Interviewer: How does a small helical protein grip a surface where hydrophobic side chains lie among charges and exposed backbone? That is the problem at this site, mainly a helix and a neighbouring loop, on a dTTP/UTP pyrophosphatase from Gammaproteobacteria.

The target sequence is: MFHDAHEFPPVCLASGSPRRRELLAQLGVLFEVHPVTLDETPVAGEAPLAYVKRLACQKARIGHAMFEGRFPVVIGADTAVIHKKRIFGKPKNQQEAYEMLAALSGEVHETYSAIAVTGRAGLQVAVSKTKVKFRVLRDEEIQRYWQTGEPQDKAGAYAIQGFAASFIQDIQGSYSGVMGLPLYETSRLLNVQGVPLWNQETAC

The starting minibinder, of 83 residues, is: QFDKAYYERRFRKKFYEDYREIRAENPGASEEELLQKLAERFAKYIEAYLANQGDEEDDPEFENFLFNLMALFVRELRAELDQ

Co-folded model of the target and the binder:
């Protein structure tokens, strides 16, 4: 459902992720980036799905409270790499990145991306789950990959759209969800809030 | 059905208690930094409160009301700080 773009205020993207900014721009949404920070520590015993949904919702609700006067619609998002019930966060150092990639090597893992959108319809939430299959990675190539800098700021120590594309044999689900913003789910939730899509003059 | 005036008074009291604590914990922080930390702490309080209501209290209207109170309180506090 399309809405008249020139009469709708910009959306607030409550995320500092450059990938999410690029993806949201791909939908032709008028938006501004206003990152929200919060404690991303998992709650004891929290299931990975509950974790990503909680963080996405908190980011959206905090952004709503901070910016509601300027931005009636706020987007929060969170992404986790999940393998054998373990959440793989951003690596703290080279050793941790090696351990993550070695664990994912030759395996199928999942990426959960949650999207939460506040607006006149209240908070709306969706989750995208994608299975990602890695080929077997050699130890020396994992070490070389770290030296590129690409893994240093990424959940699971990899970026599907970068050099790590050569690790990935197959995905089942959403490519944009693996990147950090599931575009199908995002478009549906924005439509519920009345946000126009496909604006041809959008700025990044 | 809930008493909006009661909840506004109750949650306003908690909001300003949280503000005083955050201000004391963060000397030298900017107005925006304080409001960000406050919104995070207060959002956690609202979520914990809603979780303790049980399944018969899962009311989207009530949930939205509480989070709209947070937005109201942030707006009011920001206006006070800008004076």
């Amino acid at each position: 459902m399309f809405h008249d773009a020139h009469e709708f205020p910009p959306v607030c993207l409550a995320s500092g992720s450059p990938r999410r900014r690029e993806l949201l721009a791909q939908l032709g949404v008028l938006f501004e980036v206003h990152p929200v920070t919060l404690d991303e520590t998992p709650v004891a015993g929290e299931a990975p799905l509950a974790y990503v949904k909680r963080l996405a919702c908190q980011k959206a609700r905090i952004g709503h409270a901070m910016f509601e006067g300027r931005f009636p619609v706020v987007i929060g998002a969170d992404t986790a790499v999940i393998h054998k019930k373990r959440i793989f966060g951003k690596p703290k150092n080279q050793q941790e990145a090696y351990e993550m990639l070695a664990a994912l090597s030759g395996e199928v893992h999942e990426t959960y991306s949650a999207i939460a959108v506040t607006g006149r319809a209240g908070l709306q939430v969706a989750v995208s789950k994608t299975k990602v299959k890695f080929r077997v990675l050699r130890d020396e190539e994992i070490q070389r990959y770290w030296q590129t800098g690409e893994p240093q700021d990424k959940a699971g120590a990899y970026a599907i759209q970068g050099f790590a594309a050569s690790f990935i044999q197959d995905i089942q689900g959403s490519y944009s969800g693996v990147m950090g913003l599931p575009l199908y789910e995002t478009s549906r939730l924005l439509n519920v809030q009345g946000v126009p899509l496909w604006n041809q003059e959008t700025a990044c | 059905q809930f008493d909006k005036a009661y909840y506004e008074r109750r949650f306003r009291k908690k909001f300003y208690e949280d503000y005083r604590e955050i201000r004391a914990e963060n000397p030298g922080a900017s107005e925006e930094e304080l409001l960000q930390k406050l919104a995070e702490r207060f959002a956690k309080y609202i979520e914990a409160y809603l979780a303790n209501q049980g399944d018969e209290e899962d009311d989207p209207e009530f949930e939205n009301f509480l989070f709209n109170l947070m937005a109201l309180f942030v707006r009011e506090l920001r206006a006070e700080l800008d004076q």

Designer: It approaches with its second and third helices. Each mutant is compared with the template, meaning the best design so far. All structures and binding effects here are computed and would need experimental confirmation.

Interviewer: Does E40Y make it a weaker binder?

Designer: No, a stronger one, by prediction. Like the glutamate, Tyr40 rests against the target's Leu38 and Ile62 and hydrogen-bonds to its Asp39 backbone, but it also packs against Asp39. Binder Gln36 gains contact with target Met66. A bulky, uncharged side chain probably suits this hydrophobic patch better. This mutant becomes the template.

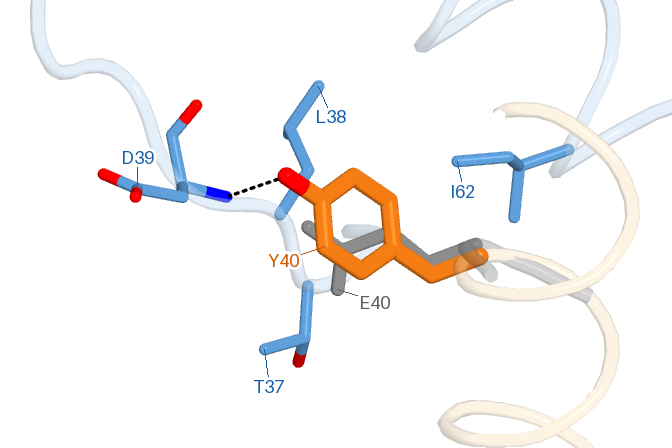
E40Y, with the old side chain gray, the new one orange, and target Thr37, Leu38, Asp39 and Ile62 blue. Each close-up shows one of several predicted models, with close polar atoms joined by dashes; the text counts only contacts that most of the models share.

Interviewer: If a mutant with Q36K and A71K were built, would it beat the template?

Designer: Probably not; it is predicted to fall far short. In the template, Gln36 bonds to the target's Thr37 backbone and touches its Met66, while binder Ala71 sits against target Ala65. The mutant cannot be placed reliably, so its contacts are unknown, and neither lysine can be singled out.

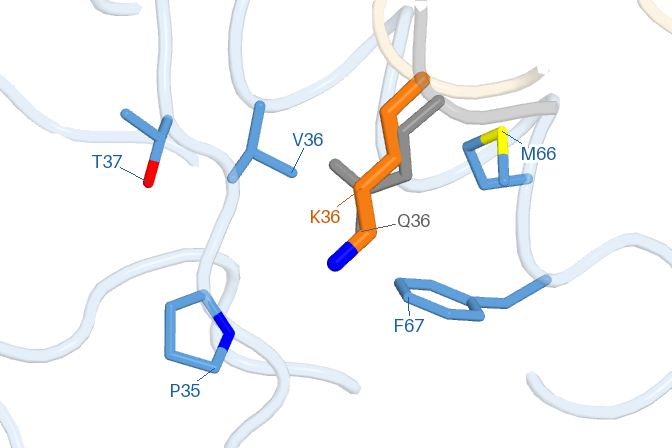
Q36K beside target Val36, Thr37 and Met66.

Interviewer: Which direction does binding move with Y40L?

Designer: Nowhere; the prediction stays flat. Leucine keeps target Ile62 but trades Leu38 and Asp39 for Gln58. Binder Gln36 loses its backbone bond and Glu47 its hold on target Gln58, while binder Pro60 and Glu63 reach the target's Ala121 to Leu123 stretch. These shifts may cancel out. Tyr40 stays.

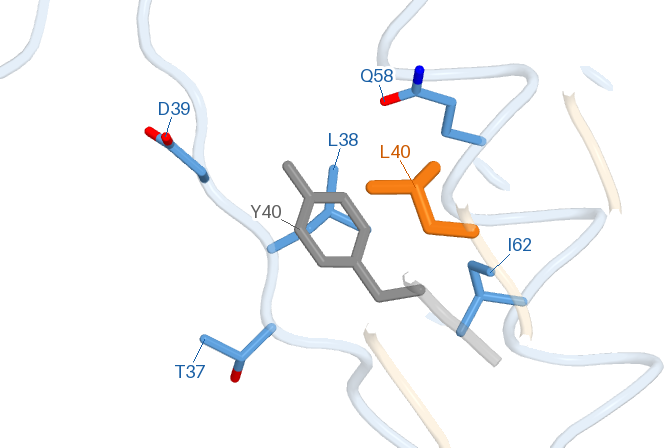
Y40L among target Leu38, Asp39, Gln58 and Ile62.

Interviewer: Does E47V weaken binding?

Designer: Yes, the modelled binding is much weaker. Binder Glu47 lies against target Gln58 and hydrogen-bonds to it, whereas valine finds no lasting partner. The previous mutant lost that contact without harm, so losing the acidic group, or valine's poorer fit to a helix, may also matter.

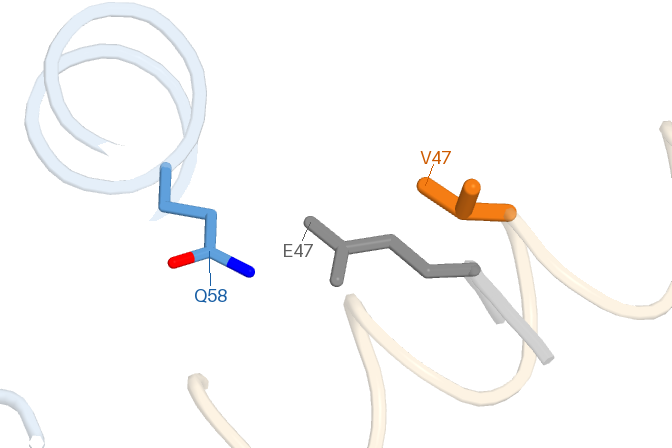
E47V with target Gln58.

Interviewer: Would Q36N, if built, outdo the template?

Designer: Most likely, yes, according to the prediction. Asn36 retains the bond to the target's Thr37 backbone and the contact with its Met66, and now also bonds to the threonine's side chain and packs against it. That closer fit seems to outweigh two losses: binder Leu35 leaves target Met66, and binder Asn64 stops bonding to target Arg61. Asn36 is carried forward.

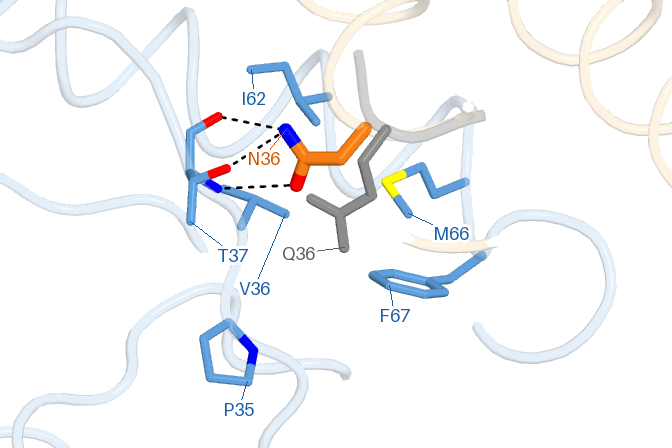
Q36N near target Val36, Thr37, Ile62 and Met66.

Interviewer: Which way does M70A move binding?

Designer: It is expected to stay level. Binder Met70 leans on target Ala65, which alanine only grazes, while binder Ala71 picks up target Glu68. The long side chain appears dispensable, but the template is unchanged.

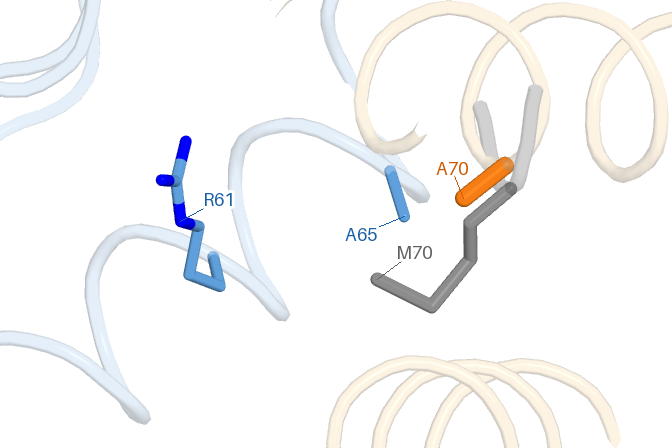
M70A with target Arg61 and Ala65.

Interviewer: Is the N68L mutant a weaker binder?

Designer: Yes, it is predicted to be weaker. Binder Asn68 hydrogen-bonds to target His64; leucine cannot, and hardly reaches it. A hydrophobic group with little to bury against is probably a poor match for this polar spot.

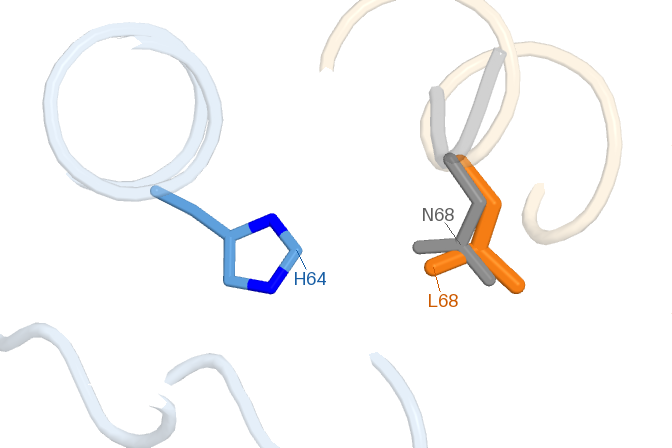
N68L beside target His64.

Interviewer: Suppose A43V and M70A were made together. Would that beat the template?

Designer: Most likely, yes; computed binding improves. Binder Ala43 has no stable contact, but Val43 reaches the target's Arg61 and Ile62. Binder Ala70 again only brushes target Ala65, and binder Ala71 gains target His64 and Glu68. Since M70A alone is neutral, the valine probably supplies the gain by filling space that alanine leaves empty. Both mutations enter the template.

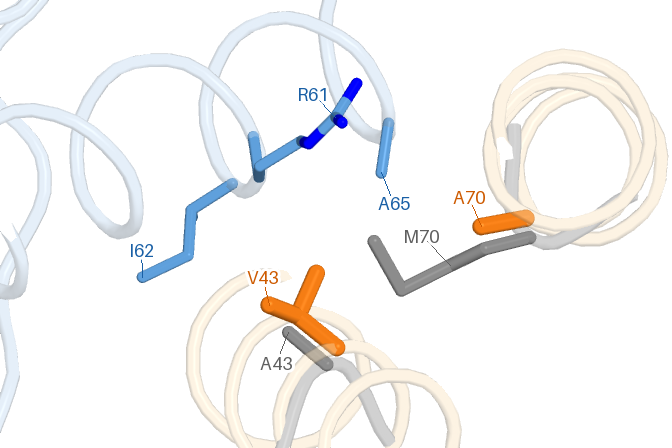
A43V and M70A with target Arg61, Ile62 and Ala65.

Interviewer: Where does binding go with E47D?

Designer: Nowhere, in the prediction. The shorter aspartate gives up glutamate's hydrogen bond to target Gln58 and scarcely meets it. Set beside the valine result, this suggests that an acidic or polar side chain matters more than that particular bond. Glu47 stays.

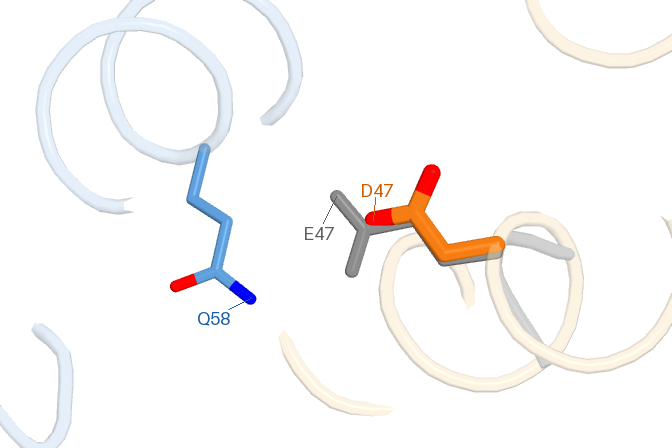
E47D beside target Gln58.

Interviewer: Does F67W loosen the binder's hold?

Designer: No, predicted binding is unchanged. Either ring lies against target Arg61, and the larger one finds no new partner, while binder Glu63 loses its salt bridge to that arginine. Phenylalanine seems sufficient and is retained.

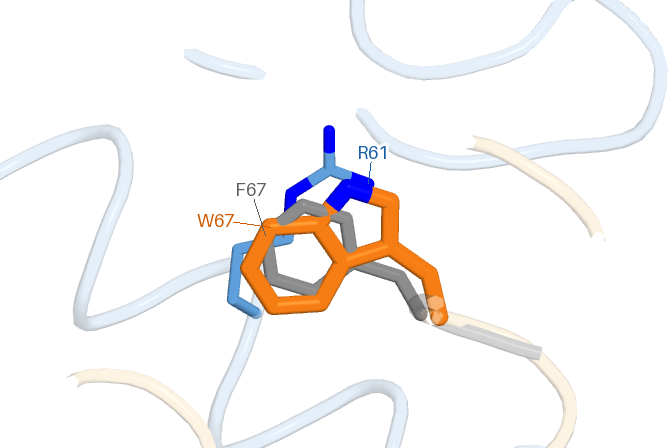
F67W with target Arg61.

Interviewer: Assuming Y40R were built, would it bind better than the template?

Designer: Probably not; it is expected to be far weaker. Arginine still reaches the target's Leu38 and Ile62, but loses tyrosine's packing and backbone bond at target Asp39. Leucine loses those too without penalty, so the likelier cost is placing a positive charge against a hydrophobic patch.

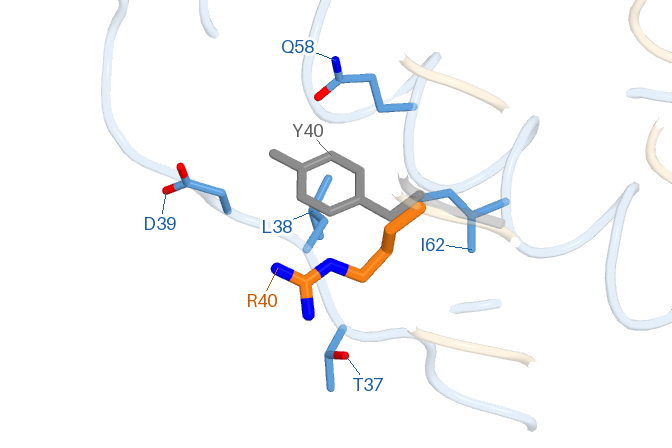
Y40R among target Leu38, Asp39, Gln58 and Ile62.

Interviewer: In which direction does N68Q take binding?

Designer: Neither; the estimate is flat. Asparagine's bond to target His64 disappears, and glutamine only skims the target's His64 and Glu68. Unlike leucine, it remains polar, which may be enough. The template keeps Asn68.

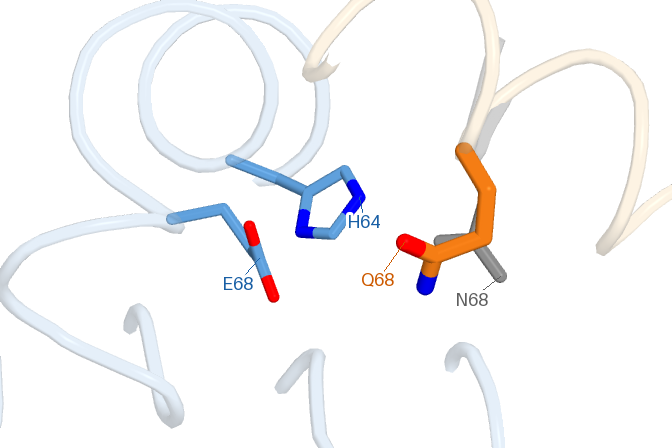
N68Q near target His64 and Glu68.

Interviewer: Does N68H give a weaker binder?

Designer: No, modelled binding is about the same. Histidine also replaces the hydrogen bond with a glancing contact at target His64, supporting the idea that polarity counts for more than the bond. Asn68 again stays.

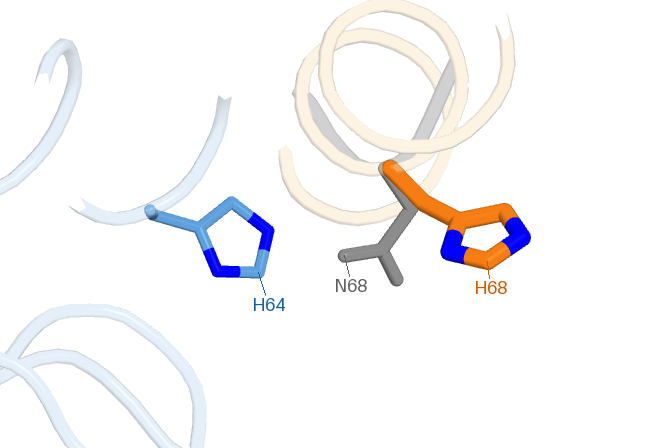
N68H with target His64.

Interviewer: Would an N36K mutant surpass the template?

Designer: Probably not; the prediction puts it far behind. In this template, Asn36 fits against the target's Val36, Thr37 and Met66 and bonds to Thr37. Lysine keeps only Met66, and new contacts to that residue from binder Leu35 and Ala39 do not compensate. Losing the loop while bringing a charge near methionine plausibly explains the drop. Lys36 may also have hurt the earlier double mutant, though A71K remains untested alone.

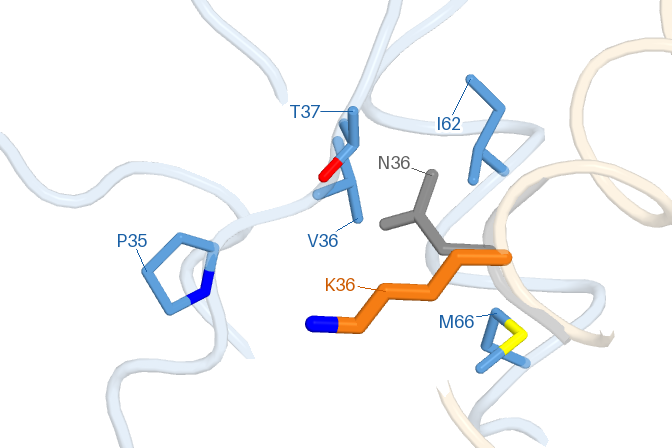
N36K beside target Val36, Thr37 and Met66.

Interviewer: Which way does binding shift with N36M?

Designer: It holds steady, as computed. Methionine loses the hydrogen bonds but preserves packing with the target's Val36, Thr37 and Met66, while binder Leu35, Ala39 and Val74 gain contact with Met66. Hydrophobic packing can apparently substitute for those bonds. Asn36 remains.

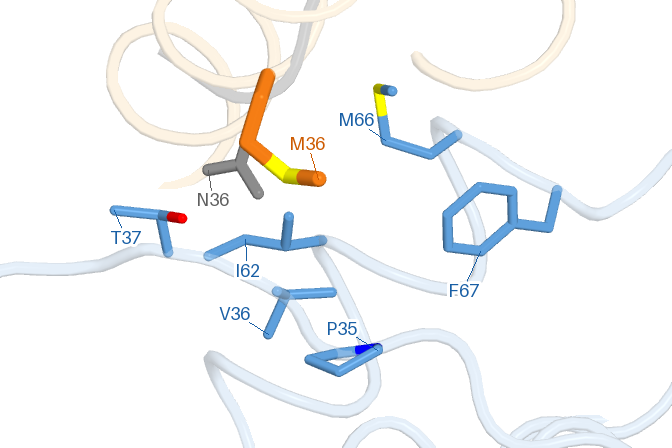
N36M near target Val36, Thr37, Met66 and Phe67.

Interviewer: Which design comes out best overall?

Designer: The one carrying Q36N, E40Y, A43V and M70A, which is predicted to bind far better than the start.

Its sequence is: QFDKAYYERRFRKKFYEDYREIRAENPGASEEELLNKLAYRFVKYIEAYLANQGDEEDDPEFENFLFNLAALFVRELRAELDQ

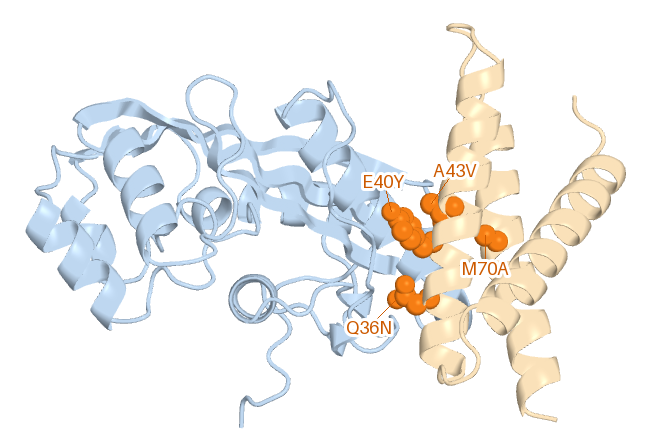
The final complex, with the target pale blue, the binder pale orange, and side chains that differ from the start as orange spheres.

Interviewer: So what does this target want from a binder?

Designer: On the binder's second helix, the predictions favor uncharged side chains that fit closely. That means asparagine or methionine at 36, against target Thr37 and Met66; tyrosine or leucine at 40, over target Ile62; and probably valine at 43, against target Arg61 and Ile62. At binder position 47, near target Gln58, either acidic residue serves.

On the third helix, they accept phenylalanine or tryptophan at 67 against target Arg61, prefer a polar residue at 68 near target His64, and need no bulk at 70. Binder Ala71 and Val74 cover target Ala65. Binder Glu63 and Arg75 form salt bridges with target Arg61 and Glu68, and binder Arg78 bonds to the target's Met66 backbone, though none of these five is tested alone.

The predictions argue against lysine at binder position 36, either arginine or glutamate at 40, valine at 47 and leucine at 68. Overall, they favor matching each patch's shape and polarity over preserving any single hydrogen bond.